Designing a minibinder against a Pyrobaculum calidifontis thioesterase superfamily protein

The binder covers a surface of this thioesterase superfamily protein where strands bearing charged and aromatic side chains meet loops rich in proline and other nonpolar residues.

Target sequence: MVLRLKVFVPMPFEARYRVYLHHTDAAGIVHFSRLLALVEQAEEDFYASAGVSSIQGIFPRREVYASFTYPLRRGDEVAVRIWAEEVRRRAVKYRFEVFNLTAGVKAAEGYVVGVCVDVKEGKLVAVECPEDFLEAWRRNAPP

Starting binder, a helical protein of 90 residues: NKKEKKKKQKKAKKKLKKAQKDFKKFKEKFKASGGEVSEELGKAAQKMYNSISNLILSRYPNLSDEDKEKLDKMKNSIKAKIQEMQKAAQ

Co-folded model of the target and the binder:
């Protein structure tokens, strides 16, 4: 392997969101499923920021782990960090952290595993991920 | 309580001032490089980005709106410089 240049990207990828009423239950607290939706939103925003268009929704998430340690409330500012933990030919495992910026504390963390697939004769078949998709994730990984 | 809140605000302001000083030094180093990409400059930029981001993530509520804006602008500036280095390395 010849190491000519190190890829420099602003990493980990981070997106900032505000919690609105539709994210919350009757007590004004974000339901855990809506928190995971913010993580997915950060993933999609990451692809947009990296100019990745090749994955076109064929990246089912096989595994999600999440630990919730502080609530998100209506009106809170939230930051979501994501970065690659493992990038394989057919799969990506990325970690996420969710911060309540209004409170100044981590609210959740975990990981997501997705697998690149194609539909063949009505079945999902694991395939190699597009190279631009994999390269974007490799650039969003700790050294 | 009021004393604890003021203590946190004072600490956050001190850390912001240090970050501003460090960022100014980084900007001078970045300008001196003339846009030349090196491993050392890239590592310094990444470290600066992480330092600013971590300060936001842990102390944002203890900063005034004006100071929040200063911190956000520094983060965006370093992000843009890292992106410049990435483009130049390709």
């Amino acid at each position: 392997m010849v190491l000519r240049l190190k890829v420099f990207v602003p990493m980990p990828f981070e997106a900032r969101y505000r919690v609105y009423l539709h994210h919350t239950d009757a007590a004004g607290i974000v339901h855990f499923s809506r928190l995971l939706a913010l993580v997915e939103q950060a993933e999609e925003d990451f692809y947009a920021s990296a100019g990745v268009s090749s994955i076109q929704g064929i990246f089912p998430r096989r595994e999600v782990y999440a630990s919730f340690t502080y609530p998100l409330r209506r009106g809170d500012e939230v930051a979501v960090r994501i970065w690659a933990e493992e990038v394989r030919r057919r799969a990506v495992k990325y970690r996420f952290e969710v911060f309540n910026l209004t409170a100044g504390v981590k609210a959740a963390e975990g990981y997501v595993v997705g697998v690149c697939v194609d539909v063949k004769e009505g079945k999902l078949v694991a395939v190699e991920c597009p190279e631009d998709f994999l390269e974007a994730w490799r650039r969003n990984a700790p050294p | 309580n009021k004393k604890e809140k003021k203590k946190k605000q004072k600490k956050a302001k001190k850390k912001l001032k240090k970050a501003q000083k460090d960022f100014k030094k980084f900007k001078e180093k970045f300008k001196a490089s003339g846009g030349e990409v090196s491993e050392e400059l890239g590592k310094a930029a990444q470290k600066m980005y992480n330092s600013i981001s971590n300060l936001i993530l842990s102390r944002y509520p203890n900063l005034s709106d004006e100071d929040k804006e200063k911190l956000d602008k520094m983060k965006n500036s370093i992000k843009a410089k890292i992106q410049e280095m990435q483009k130049a390395a390709q």

All structures and binding effects described here are computed, not measured. Each round edits the best design so far and is compared with it.

1. Q: With Y to S at position 49 and Q to Y at position 83, would you call the result a stronger or weaker binder? A: Much weaker, as predicted. From helices 2 and 3, both original residues rest against target P10. The variant has no reliable placement, perhaps because shrinking one side chain and enlarging the other spoils the fit around that loop.

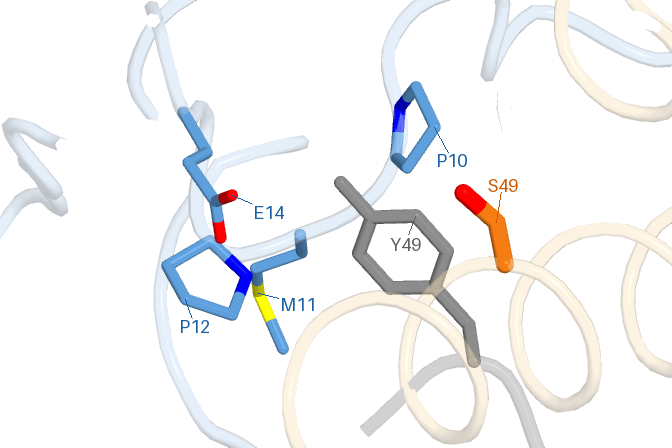
Y to S at position 49, with the old side chain gray, the new one orange, and target P10, M11, P12 and E14 blue. Here and below, any dashes link polar atoms that lie close in one sampled model; the text follows the consensus of the predictions, so the two can differ.

2. Q: What would you expect from N to D at position 54, L to K at position 57 and Q to H at position 90? A: Expect far weaker binding. Binder N54 originally hydrogen-bonds to target R81, and L57 lies against target R81 and F99. No dependable complex emerges. Lysine beside arginine may be repelled, though that edit is not isolated.

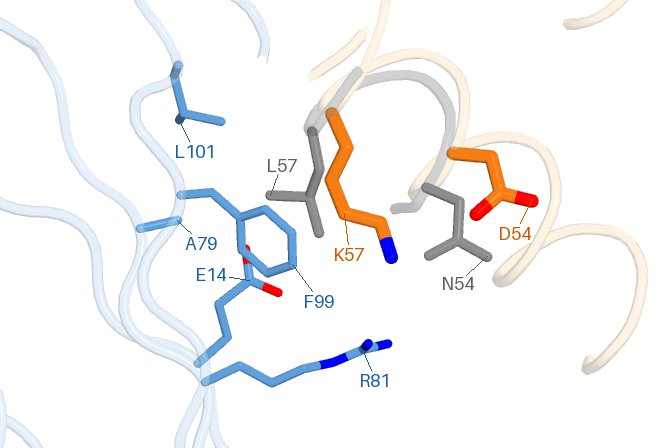
L to K at position 57 and N to D at position 54, near target R81 and F99.

3. Q: How does Q to H at position 46 affect target engagement? A: Little change is predicted. This helix 2 residue trades a hydrogen bond to the backbone of target M11 for bonds to the backbones of P10 and P142, apparently an even exchange. The edit is not kept.

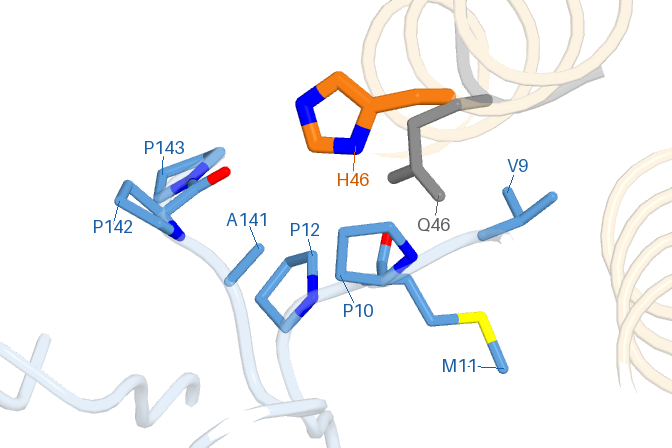
Q to H at position 46, near target P10, M11 and P142.

4. Q: Tighter or looser binding after L to T at position 57 and D to H at position 72? A: Much looser, in the model. The smaller T57 touches target F99 but no longer R81, and H72 replaces a salt bridge to target R16 with a hydrogen bond and packing. Either loss could matter.

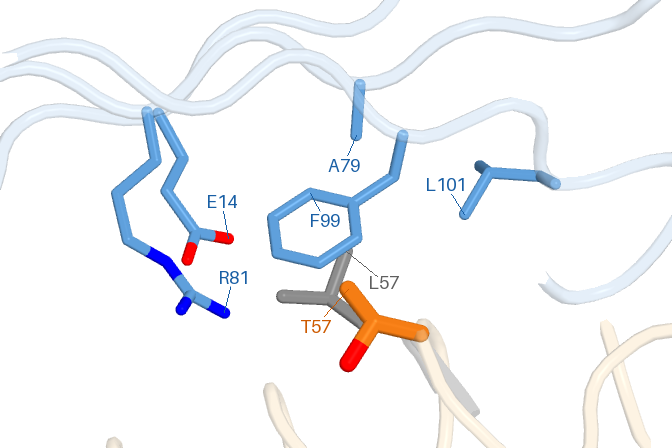
L to T at position 57, near target R81 and F99.

5. Q: Does the binder bind better with Q to N at position 86 and A to N at position 89? A: Yes, it is predicted to. Near the end of helix 3, N86 stays against target F8 and adds a hydrogen bond to the V9 backbone. N89 reaches target V7 and bonds to its backbone, which alanine's side chain cannot do. Short amides seem to suit this loop, and both edits carry forward.

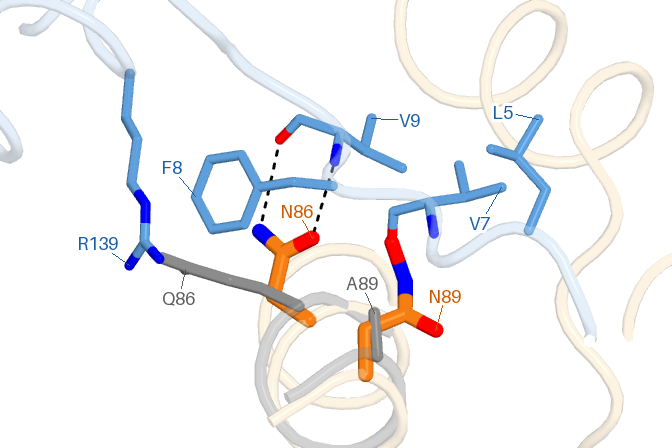
Q to N at position 86 and A to N at position 89, near target V7, F8 and V9.

6. Q: Does Q to N at position 90 improve recognition of the target? A: No, predicted recognition is about the same. At the binder's tip, either amide only grazes target K6 and R139. Q90 stays.

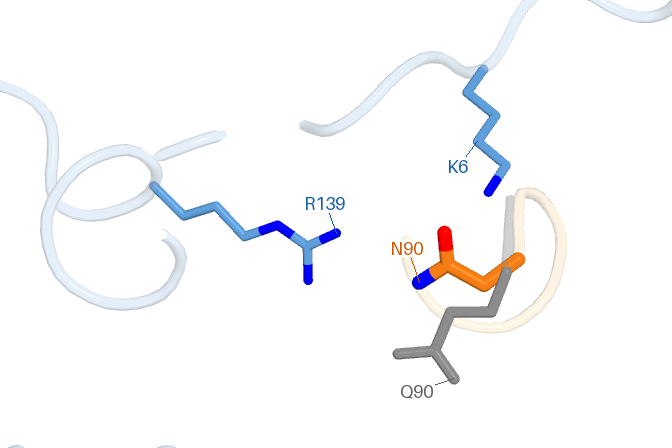
Q to N at position 90, near target K6 and R139.

7. Q: Would Y to M at position 49, S to P at position 53 and K to E at position 75 make a stronger or weaker binder? A: Far weaker, by prediction. Beforehand, Y49 lies against target M11 and P12, while S53 and K75 engage target E14. The variant cannot be placed reliably. Proline may distort helix 2, and glutamate may repel target E14 where lysine forms a salt bridge.

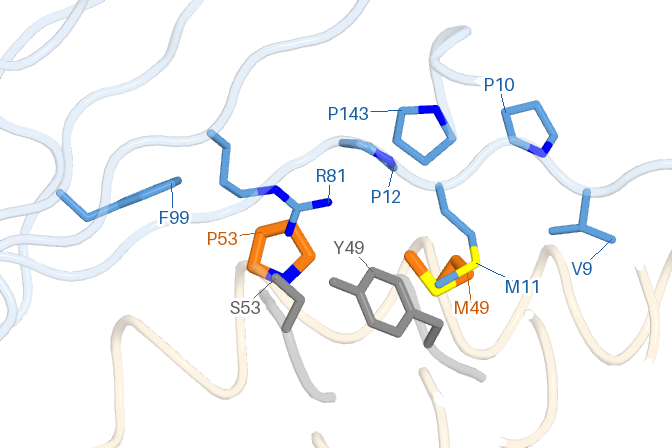
Y to M at position 49 and S to P at position 53, near target M11, P12 and R81.

8. Q: What would you expect from M to Q at position 48? A: Expect roughly unchanged binding. Neither side chain at this helix 2 position makes lasting contact with the target, and M48 stays.

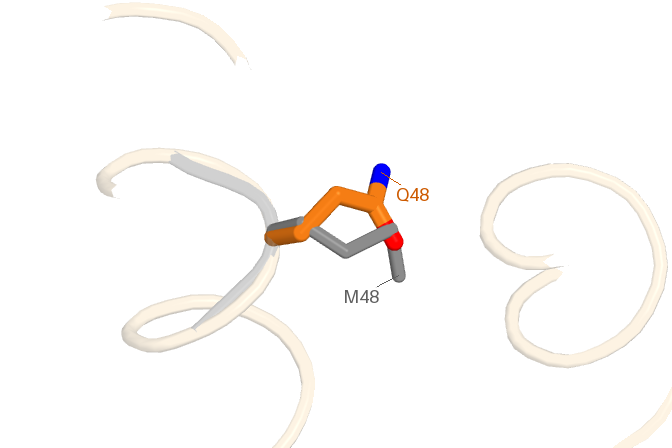
M to Q at position 48, with no target residue close enough to draw.

9. Q: What does L to H at position 57 do to target engagement? A: Stronger engagement is predicted. Histidine preserves the packing on target R81 and F99 and also contacts and hydrogen-bonds to E14, which loses its bond to binder S53. Binder I56 now meets target L101. A ring that both packs and bonds seems to suit this partly charged strand surface. The edit is kept.

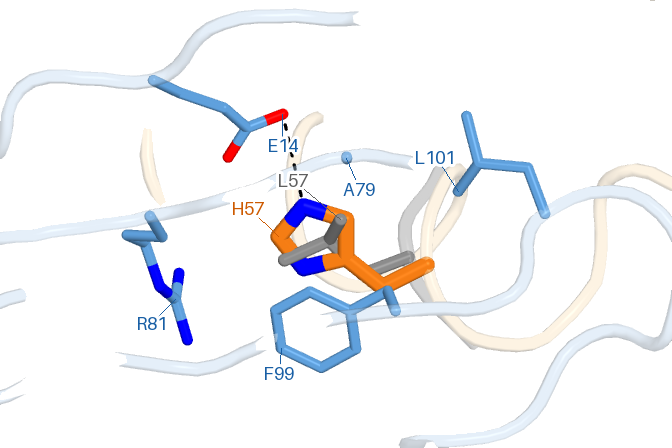
L to H at position 57, near target E14, R81 and F99.

10. Q: Tighter or looser after H to F at position 57 and K to D at position 79? A: Much looser, as computed. F57 still packs but cannot hydrogen-bond to target E14, and D79 gives up lysine's contact with target M11. New bonds from binder Y49 and S53 to target E14 apparently do not compensate.

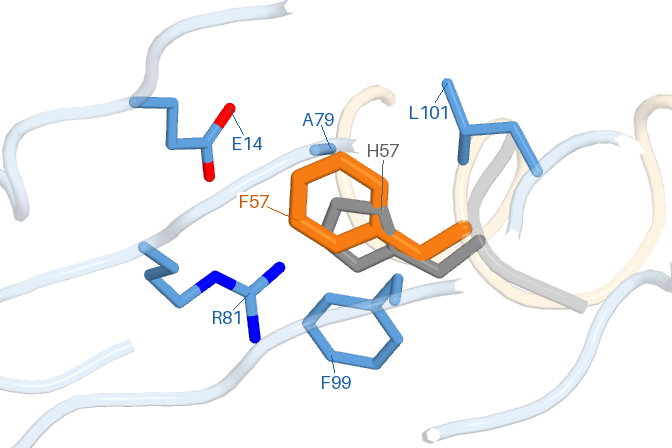
H to F at position 57, near target E14, A79, R81 and F99.

11. Q: Is binding better with Y to F at position 60 and N to D at position 86? A: No, it is predicted to be far worse. No convincing arrangement is found. The edits remove the hydroxyl that can bond to target R16 and the amide that can donate to the target V9 backbone, and either may be responsible.

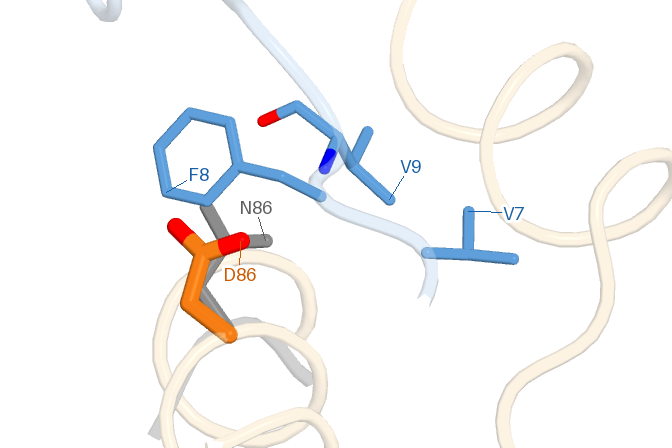
N to D at position 86, laid onto the earlier design's pose near target V7, F8 and V9.

12. Q: Does recognition improve with E to H at position 39, I to V at position 56 and Y to F at position 60? A: No, modelled recognition worsens sharply. H39 remains marginal and V56 still meets target L101. F60 rests on target R16 without tyrosine's hydrogen bond, and binder K75 now sits near that like charge. The missing hydroxyl is a plausible but unproven cause.

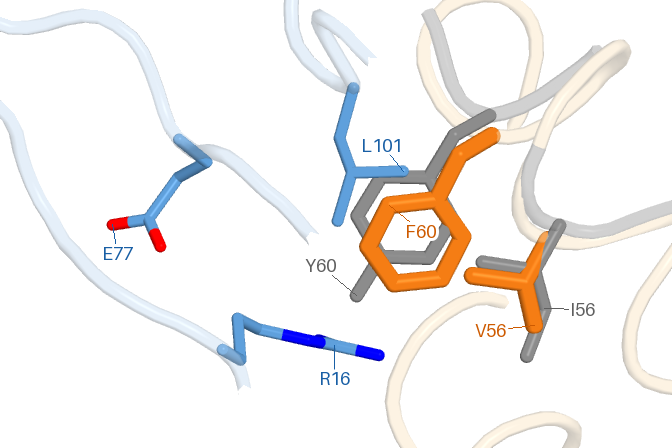
Y to F at position 60 and I to V at position 56, near target R16, E77 and L101.

13. Q: Stronger or weaker with Q to H at position 46, N to Q at position 50 and K to Y at position 75? A: Stronger, by prediction. H46 maintains contact with target P10, Q50 largely leaves target P143, and Y75 replaces a salt bridge to target E14 with a hydrogen bond. These contacts do not readily explain the gain. All three edits carry forward.

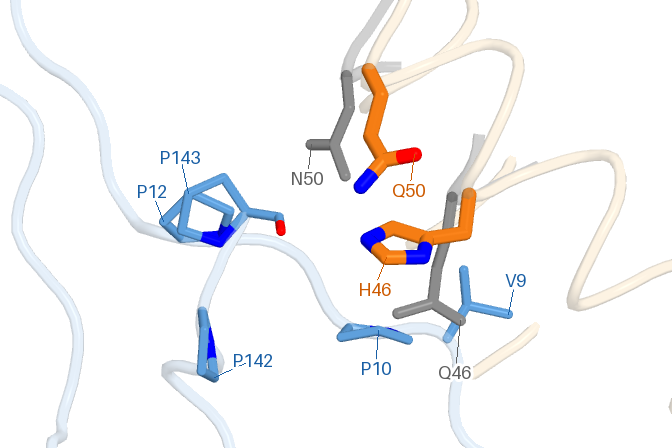
Q to H at position 46 and N to Q at position 50, near target P10 and P143.

14. Q: What would you expect from I to W at position 56, Y to E at position 60 and Q to W at position 90? A: Expect much weaker binding. The model finds no settled fit. Tryptophan at 56 may crowd target L101, and glutamate, despite its complementary charge, lacks the ring that Y60 lays against target R16.

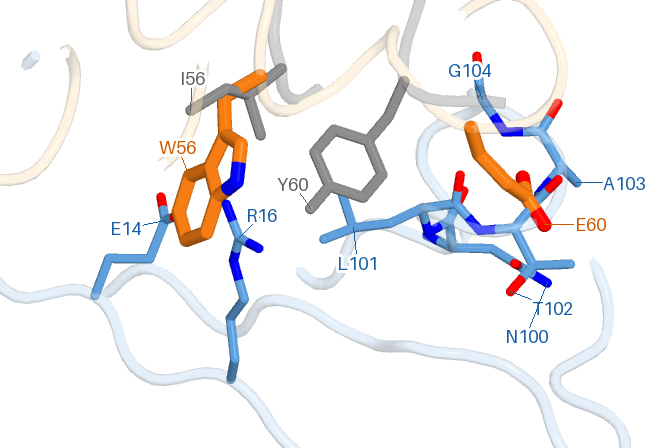
Y to E at position 60 and I to W at position 56, laid onto the earlier design's pose near target R16 and L101.

15. Q: How does engagement respond to S to Q at position 58, Y to K at position 60 and P to V at position 61? A: It is predicted to fall steeply. Q58 reaches target F99, but K60 loses target R16, and V61 only skims the target's T102 to G104 loop, where proline packs. Binder D72 also loses its salt bridge. Charge repulsion and poorer shape may both contribute.

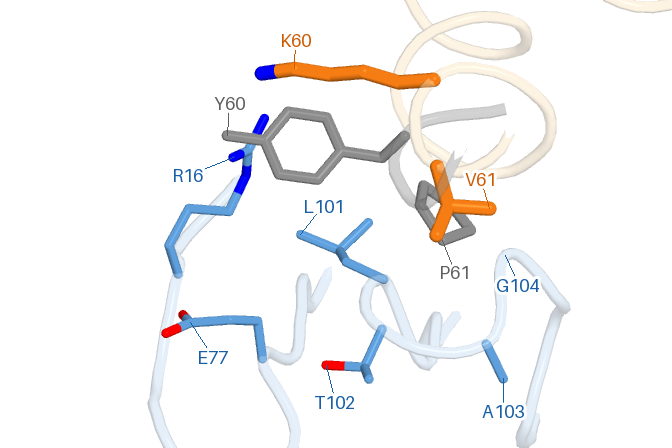
P to V at position 61 and Y to K at position 60, near target R16, T102, A103 and G104.

16. Q: Tighter or looser after F to Y at position 30 and S to T at position 58? A: Neither, really, in the model. Position 30, in helix 1, makes no persistent target contact, and either residue at 58 merely brushes target G104. Neither edit is kept.

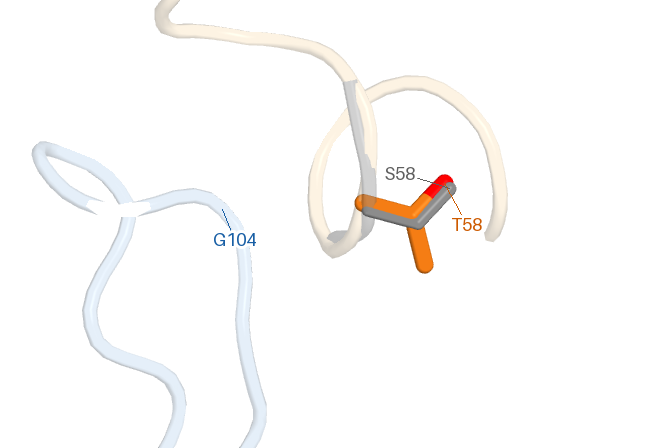
S to T at position 58, near target G104.

17. Q: Does the binder do better with E to K at position 39 and N to I at position 86? A: No, predicted binding is far worse. Position 39 hardly meets the target either way. I86 still touches target V9 but loses the backbone hydrogen bond and the contact with target F8, making it the likelier cause.

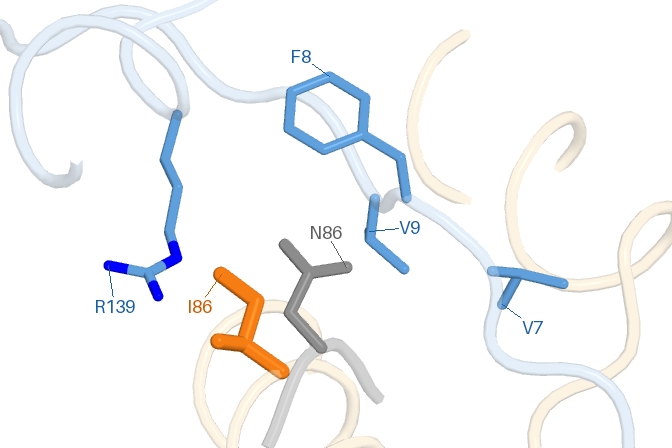
N to I at position 86, near target V7, F8 and V9.

18. Q: Do S to Q at position 53, Y to E at position 60 and Y to K at position 75 improve recognition? A: No, computed recognition worsens greatly. The edits remove tyrosines bonded to target R16 and E14, and the variant's placement is uncertain. Earlier designs tolerate K75, so suspicion falls more on the other two edits.

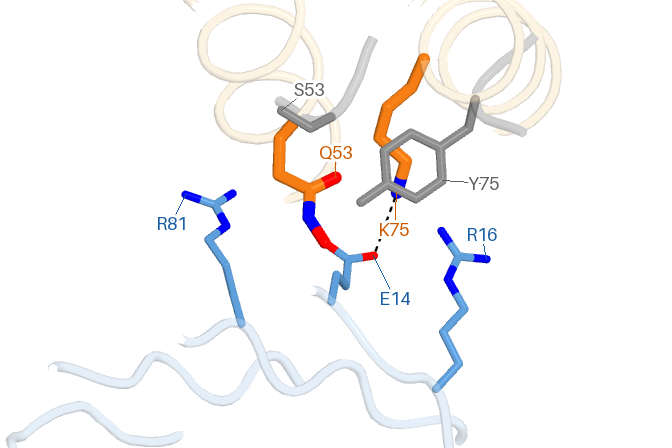
Y to K at position 75 and S to Q at position 53, near target E14, R16 and R81.

The best design overall comes from round 13 and is predicted to be far better than the start. It carries H46, Q50, H57, Y75, N86 and N89.

Final sequence: NKKEKKKKQKKAKKKLKKAQKDFKKFKEKFKASGGEVSEELGKAAHKMYQSISNLIHSRYPNLSDEDKEKLDKMYNSIKAKIQEMNKANQ

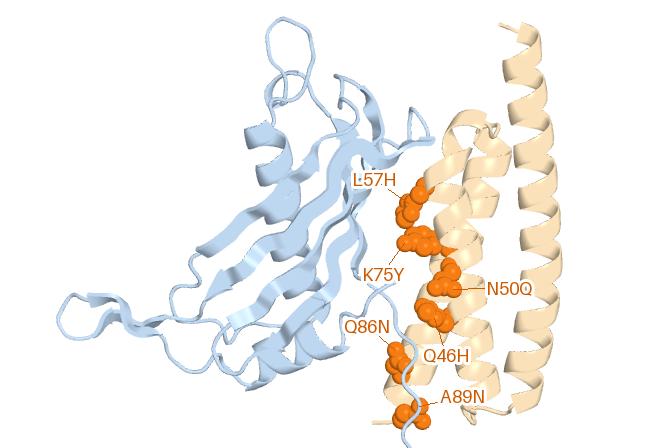
The final complex, with the target pale blue, the binder pale orange and side chains that differ from the start as orange spheres.

The predictions favor side chains that combine packing with hydrogen bonding. Over the target's strands, they favor H57 against target E14, R81 and F99, the only gain traced to a single edit. Binder Y75 also meets target E14, while Y60 and D72 hold target R16. Along the target's V7 to P12 loop, they favor short amides at 86 and 89 for the backbone, with packing from binder V37, H46, Y49, K79, I82 and Q83. Binder I56 and P61 cover the target's L101 to G104 loop.

The predictions disfavor replacing Y60, removing the amide at 86, and placing lysine, threonine or phenylalanine at 57, proline at 53, or acids at 75 or 79, although each warning rests on combined edits. The edits tried at the peripheral positions 30 and 48, and conservative ones at 58 and 90, make little predicted difference.